# An antibody Fv against a Clostridium ASCH domain-containing protein

The target was an ASCH domain-containing protein from Clostridium: MEHYMTLFEKPFNLIKSREKIIEVRLNDKKRQLIRIGDLITFYKFPEKEEILTVKVLDKYVFEDFEQLYSNFDFSLFGCEEYTMKRMIDETYAIYTSEQEKVYGALGIKICLI

The starting Fv, with its heavy (HC) and light (LC) chains each numbered sequentially, was: VH: QVQLKESGPGLVAPSQSLSITCTVSGFSLTDSFVHWVRQPPGKGLEWLGIIAPNGAADYDSALMSRLSISKDNSKSQVFLKMNSLQSTDTAMYYCASEGESGSIAFAYWGQGTLVTVSA VL: DVLMTQTPLSLPVSLGDQASISCRSSQIQQYYFNKPYLEWYLQKPGQSPKLLIYKVSNRHSGVPDRFSGSGSGTDFTLKISGVEAEDLGVYYCFQASLDDYTFGGGTQLEIK

Predicted starting complex, target first:
Amino acid sequence: MEHYMTLFEKPFNLIKSREKIIEVRLNDKKRQLIRIGDLITFYKFPEKEEILTVKVLDKYVFEDFEQLYSNFDFSLFGCEEYTMKRMIDETYAIYTSEQEKVYGALGIKICLI
Amino acid sequence: QVQLKESGPGLVAPSQSLSITCTVSGFSLTDSFVHWVRQPPGKGLEWLGIIAPNGAADYDSALMSRLSISKDNSKSQVFLKMNSLQSTDTAMYYCASEGESGSIAFAYWGQGTLVTVSA
Amino acid sequence: DVLMTQTPLSLPVSLGDQASISCRSSQIQQYYFNKPYLEWYLQKPGQSPKLLIYKVSNRHSGVPDRFSGSGSGTDFTLKISGVEAEDLGVYYCFQASLDDYTFGGGTQLEIK
């Protein structure tokens, strides 16, 4: 199955350079349907002029983003020199704590194709 | 002069499948995003899905198990398929294209095609 | 999933009044140097929707300057200064985000 998704410029460029291999999202209803072996096409938000296609290698589900980030080296997110506080602050610039409580956190392990 | 025109079956029985064709002109499907939107009679607009230039698609979370969007670039056609129709799927169905800069989600709209799901 | 809550559901006005329509997002709408992809549409009876405002505050070509959009974060507003008869119809907000595309429930602008 092939999924359409978007990325902000920074994570987009980090995946393009192969520095980021785990993408992080809410584990909402749509993301729950992503399966290992699926393809994801990422368009760079908001202009959607650049594209990356990845294959899903694995999925990791956690109750919240802090648990997700605690289970991996931050280099896998392209955030090698980040603190946990910075990881969480940047996550909450996108998602609310209410969404986090309802859906939980998803890590998607990917490789460029 | 961008144009989109939907063509659908009109009347469909419950539990059957819906197929609607959006024929476009004035732009290339290899460069453009196309959305599907529906509106039940007397109700609001509901986003159904999008198809990207490369053919990847996304869908409304509540309907995605029943929806499929595909296209034929050479025929300038986008297709919506919905399975397991219910009376609540009665609606005006629109296709719409994004603007060239990607700044506008629904820059151009078709006129819509009414689909009635009735026994 | 992102929800867009639009208020009021119905807005009766007299011609010449100012109208104000609110749209609230369940997800923060913030993008670095760019305004969010938040749009306003007008649908007149029997017609397809037409774009009024894109990226929160930009008027689409041909839209009168009595229409203005504003907002940030989760709260957005469309204002119409000096409502005219051609402005009557149903207004929808719309958002595009990383995860979802969502219309608000609509606000019917009608004469008292």

All structures and binding effects described here were inferred by computation, not observed in experiments.

## CDR-H2 and the target's strands

The first variant combined HC N54K and HC A57Y. HC Asn54 had hydrogen-bonded to target Thr41 and Tyr43 and rested against Ile51, while HC Ala57 had shared a backbone hydrogen bond with target Tyr4. The pair scored below the starting design and was dropped. The lysine kept only the Ile51 contact, and the new tyrosine merely grazed Tyr4. Lost hydrogen bonds probably explained the decline, though neither swap could be singled out.

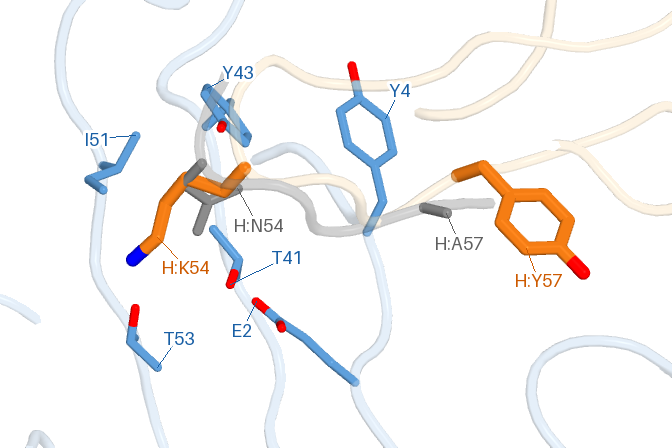
HC N54K and HC A57Y, with old side chains in gray, new ones in orange, and target residues including Tyr4, Thr41, Tyr43 and Ile51 in blue. Here and below, any dashes link polar atoms that lie close in one sampled model; the text follows the consensus of the predictions, so the two can differ.

## CDR-L3, from target Phe8 to Lys30

LC L98F replaced a leucine that lay against target Thr6, Leu7, Phe8 and Phe45, its backbone hydrogen-bonded to Thr6. The modelled interaction was essentially unchanged, so leucine stayed. The ring reached target Arg25, Ile94 and Tyr95 but left Leu7 and Phe45, apparently an even trade.

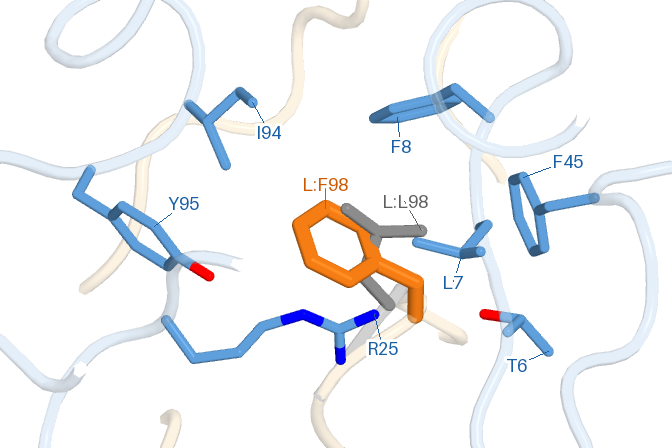
LC L98F among target Thr6, Leu7, Phe8, Arg25, Phe45, Ile94 and Tyr95.

LC Asp100, which formed a salt bridge with target Lys30, was changed next by D100P. This swap was computed to be strongly unfavorable and was discarded. The complex could not be modelled reliably, so the new contacts were unknown. Besides removing the charge, proline may have forced the loop into an unsuitable shape.

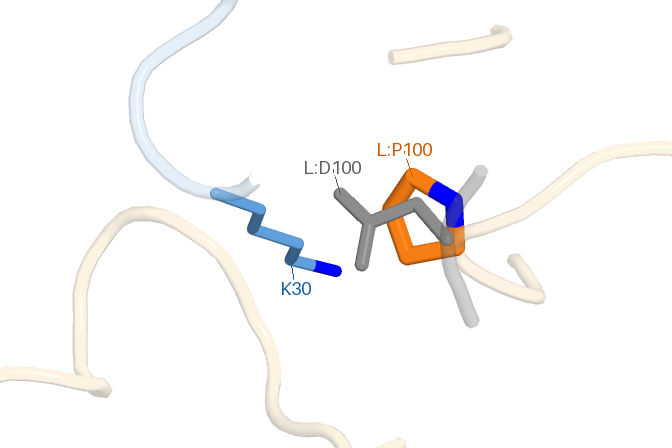
LC D100P beside target Lys30.

Another variant joined HC I50Y with LC D99G. HC Ile50 had touched target Tyr4, and LC Asp99 had formed salt bridges with target Arg25 and Arg31 and a hydrogen bond with Tyr95. It scored far below the starting design, which remained the current lead. No dependable binding geometry emerged. Stripping the arginines of their partner was a plausible cause, but so was crowding by the larger ring near Tyr4.

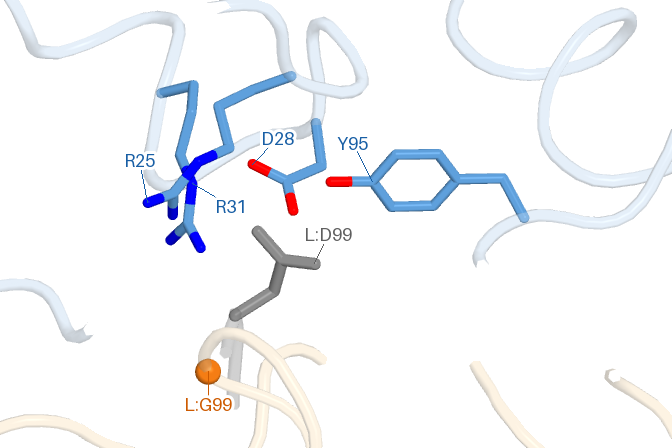
LC D99G with target Arg25, Asp28, Arg31 and Tyr95.

LC D100S returned to the aspartate paired with target Lys30. The modelled interaction got weaker, and the aspartate was kept. Serine found no lasting partner on the target, suggesting that a short, neutral hydroxyl could not stand in for the carboxylate. The penalty was milder than with proline, consistent with an added backbone cost in that variant.

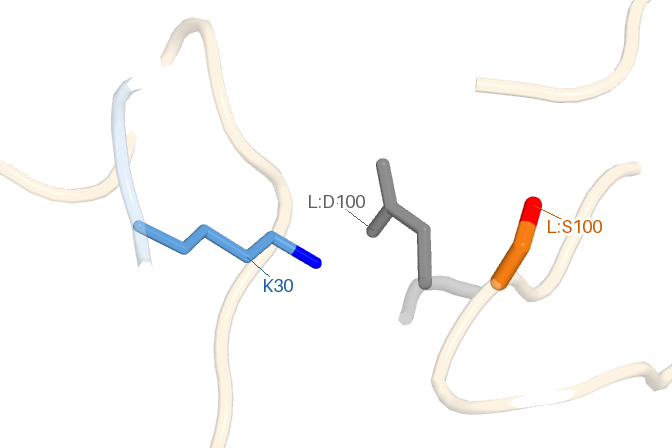
LC D100S beside target Lys30.

## Around target Tyr4

HC A56V enlarged an alanine that sat against target Glu2, Tyr4 and Thr41. The swap was expected to enhance affinity, and this variant became the current lead. Valine kept Glu2 and Tyr4 and exchanged Thr41 for His3. Its compact, branched side chain probably covered this stretch of target strand more fully than a methyl group could.

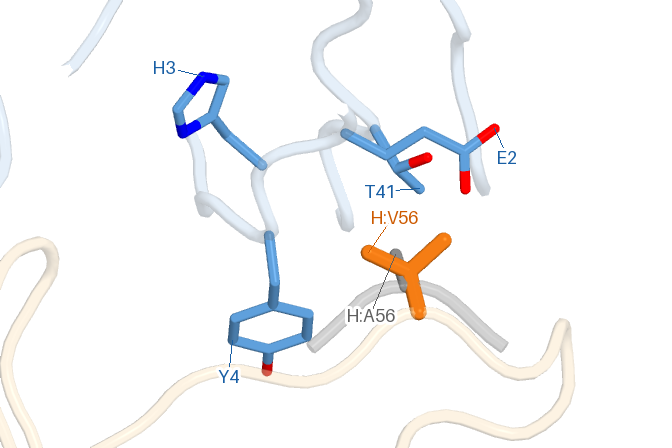
HC A56V with target Glu2, His3, Tyr4 and Thr41.

HC P53V and LC Y101D were then made together. The proline had leaned on target Tyr43, and the tyrosine had hydrogen-bonded to target Tyr4. The variant scored level with the current lead, and neither swap was retained. Valine only brushed Tyr43, and aspartate had no stable contact. Shifts elsewhere, including a new bond from the LC Leu98 backbone to target Arg25, may have offset the losses.

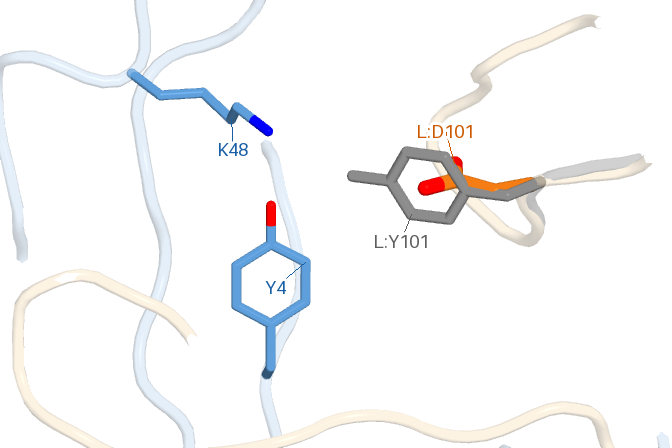
LC Y101D with target Tyr4 and Lys48.

## The target's basic patch and its nonpolar neighbors

LC L98I altered the branching of the leucine that met target Thr6, Leu7, Phe8 and Phe45. Computed to be favorable, it joined HC A56V in the current lead. Isoleucine kept those neighbors and also touched target Arg25, while its backbone hydrogen bond moved from Thr6 to Arg25. Since the larger phenylalanine had brought no gain, shape seemed to matter more than bulk.

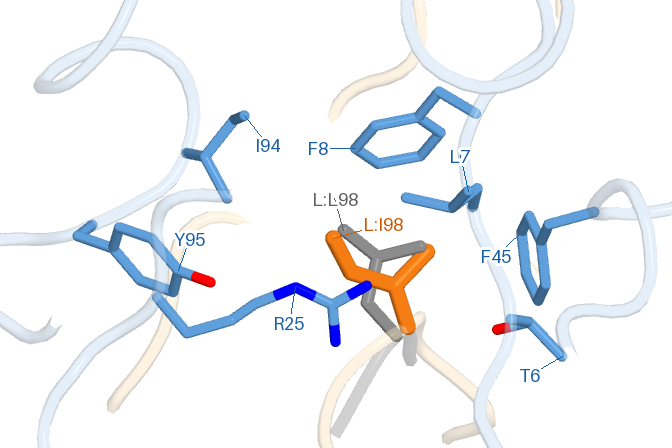
LC L98I among target residues including Thr6, Leu7, Phe8, Arg25 and Phe45.

LC D99E lengthened the acid that bridged target Arg25 and Arg31 and bonded to Tyr95, close to the like-charged Asp28. This change was expected to reduce affinity and was set aside. Glutamate held on to Arg31 and Tyr95 but lost the salt bridge to Arg25. The extra methylene probably carried the charge away from the spot where it could serve both arginines.

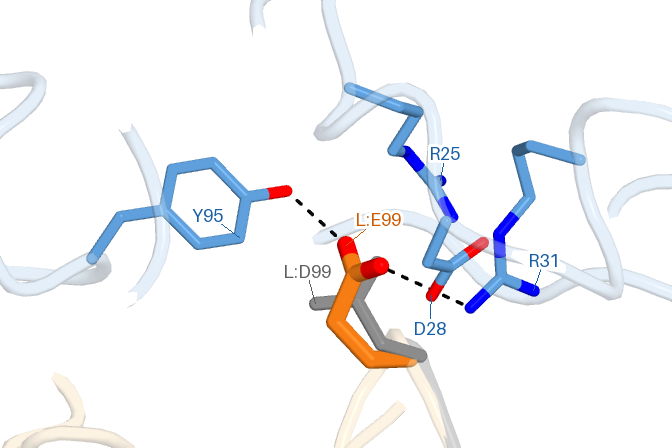
LC D99E with target Arg25, Asp28, Arg31 and Tyr95.

In CDR-H2, HC D58P replaced an aspartate that lay against target Tyr4 and formed a salt bridge with Lys30. The modelled interaction got much weaker, and the current lead stood. Proline still touched Tyr4, but the salt bridge vanished, as did the bond from the HC Tyr59 backbone to target Lys30. Lost charge and a distorted backbone may both have contributed.

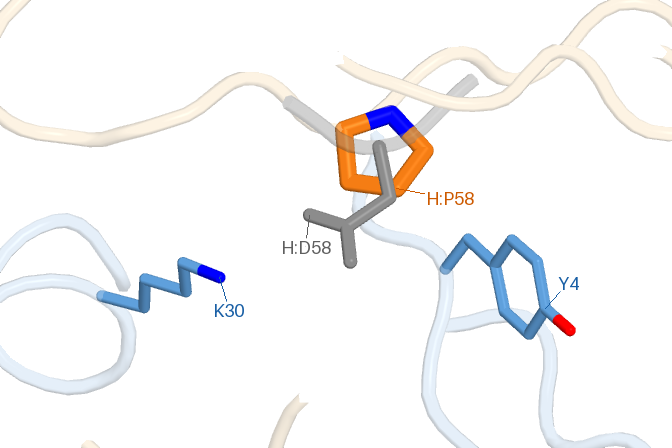
HC D58P with target Tyr4 and Lys30.

## The target loop from Phe45 to Glu49

HC F33Y in CDR-H1 was paired with LC Y31L in CDR-L1. HC Phe33 had contacted target Tyr4, Tyr43 and Lys48, and LC Tyr31 had contacted target Phe8 and Phe45. The combination was computed to be neutral and was not adopted. Both new residues kept those neighbors, and the added hydroxyl bonded to the Lys48 backbone. Losses in CDR-H2, including the bond from HC Asn54 to target Thr41, may have cancelled that gain.

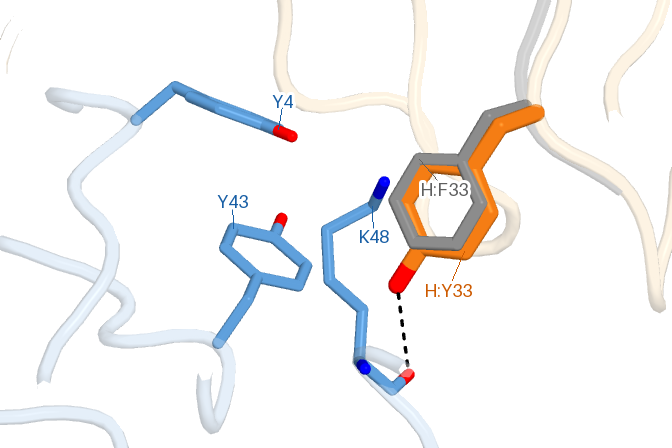
HC F33Y with target Tyr4, Tyr43 and Lys48.

In CDR-H3, HC S101T modified a serine that only skimmed target Pro46, Glu47 and Glu49. No real change in affinity was expected, and serine remained. Threonine made similarly faint contact with the glutamates, presumably because it too was short and uncharged.

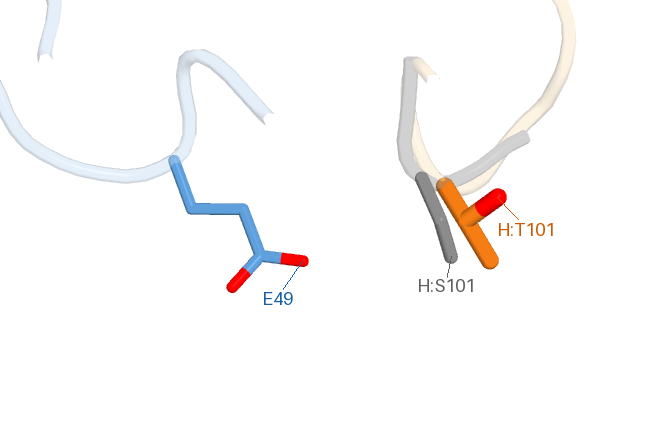
HC S101T near target Glu49.

HC E98D shortened the CDR-H3 glutamate that formed a salt bridge with target Lys48. The variant scored below the current lead and went no further. Aspartate made no persistent target contact, most likely because it could not reach the lysine. As at LC position 99, conserving the charge did not conserve the interaction, although here the longer acid was preferred.

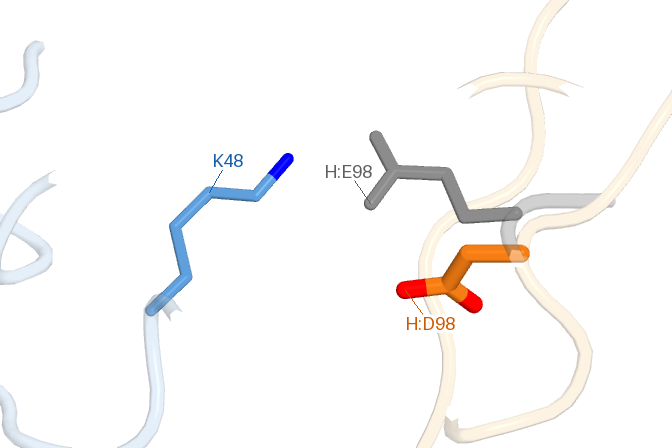
HC E98D near target Lys48.

## The heavy-chain rim

HC T30S trimmed a CDR-H1 threonine that had no regular contact with the target. The modelled interaction stayed about the same, and the swap was left out. Serine was equally unengaged, so the missing methyl group probably had little to contribute.

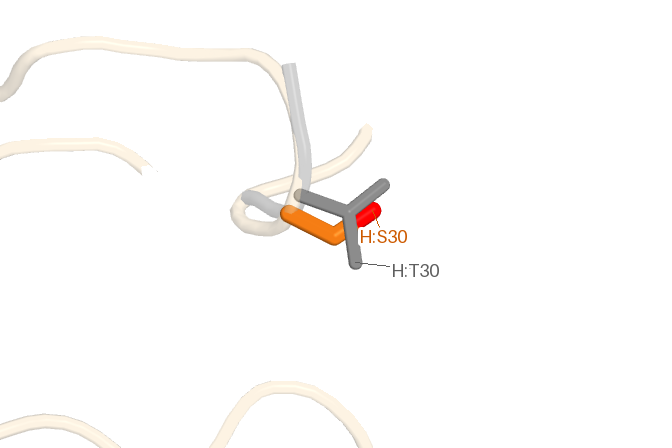
HC T30S, with no target residue close enough to be drawn.

HC A57W put a large ring in place of an alanine that by now lay only loosely against target Glu2 and Tyr4. It scored on a par with the current lead, which kept its alanine. Tryptophan scarcely met Tyr4, suggesting that the position had room for bulk but little use for it. This hinted that HC N54K had been the costlier swap in the first variant, although the surroundings had since changed.

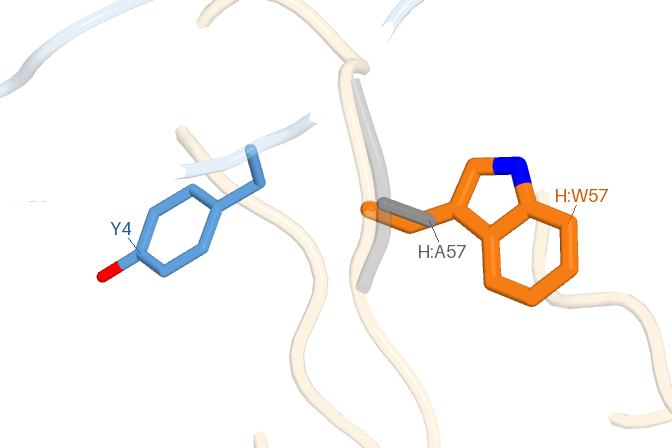
HC A57W near target Tyr4.

## CDR-H3 and the light-chain loops

HC S101R came with LC P36A in CDR-L1. The serine had been at the fringe of target Pro46, Glu47 and Glu49, and the proline had no sustained target contact. The variant scored above the current lead and replaced it, carrying both swaps forward. Arginine lay along Glu47 and Glu49 and formed a salt bridge with Glu49, while LC Ala36 remained without a partner. A long, positive side chain reaching an acidic loop was the likeliest explanation, but an indirect effect of the alanine could not be excluded. The backbones of LC Asp1 and LC Ser26 also gained hydrogen bonds, to target Gln99 and Thr96 respectively.

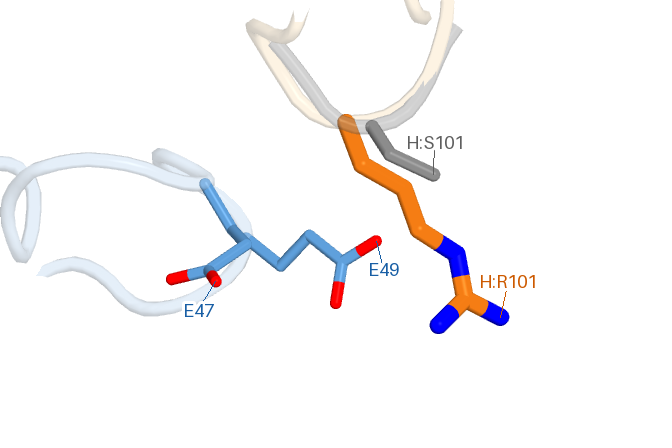
HC S101R with target Glu47 and Glu49.

HC R101S and LC I98L restored two starting residues. The arginine had engaged target Glu47 and Glu49, and the isoleucine had touched target Thr6, Leu7, Phe8 and Phe45, with a backbone bond to Arg25. The double reversion was computed to be unfavorable and was rejected. Serine lost the salt bridge, and the leucine backbone bonded to Thr6 again. This fitted the earlier readings without separating the two swaps, and indicated that LC P36A could not make up for losing both.

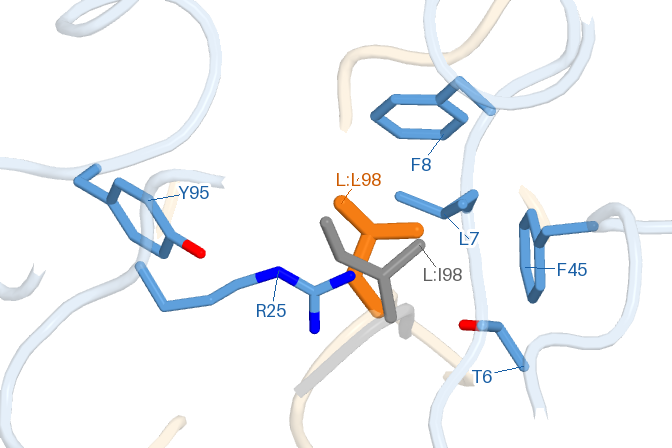
LC I98L among target Thr6, Leu7, Phe8, Arg25, Phe45 and Tyr95.

## The whole interface

The best design carried HC A56V, HC S101R, LC P36A and LC L98I. It scored far above the starting Fv, and its interface was predicted with confidence.

Its sequence was: VH: QVQLKESGPGLVAPSQSLSITCTVSGFSLTDSFVHWVRQPPGKGLEWLGIIAPNGVADYDSALMSRLSISKDNSKSQVFLKMNSLQSTDTAMYYCASEGERGSIAFAYWGQGTLVTVSA VL: DVLMTQTPLSLPVSLGDQASISCRSSQIQQYYFNKAYLEWYLQKPGQSPKLLIYKVSNRHSGVPDRFSGSGSGTDFTLKISGVEAEDLGVYYCFQASIDDYTFGGGTQLEIK

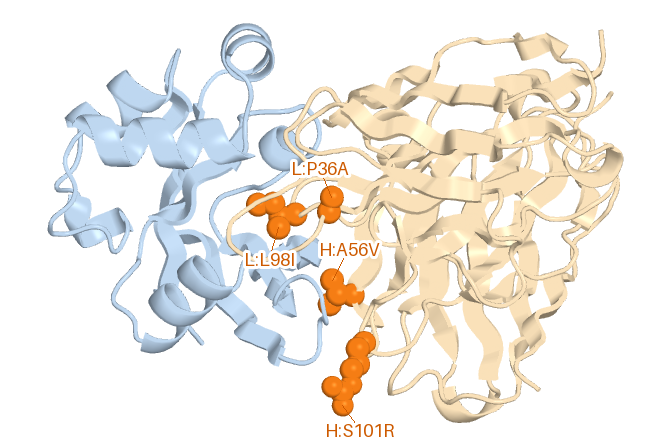
The final complex, with the target in pale blue, the binder in pale orange, and side chains that differ from the start as orange spheres.

The predictions favored well-placed acids opposite the target's basic residues: HC Asp58 and LC Asp100 for Lys30, LC Asp99 for Arg25 and Arg31, and the longer HC Glu98 for Lys48. Opposite target Glu49 they appeared to favor a long, basic side chain, HC Arg101, though it was never tested alone.

For nonpolar contact, they preferred compact, beta-branched residues, with HC Val56 along target Glu2 to Tyr4 and LC Ile98 against target Leu7, Phe8 and Phe45. The best model also kept an aromatic ring at HC position 33 against target Tyr4 and Tyr43, and the hydrogen-bonding amide of HC Asn54 beside target Thr41 and Tyr43.

The predictions argued against removing the salt-bridging acids, especially in favor of proline, and against changing the length of LC Asp99 or HC Glu98. Large rings at LC position 98 and HC position 57 brought no computed benefit.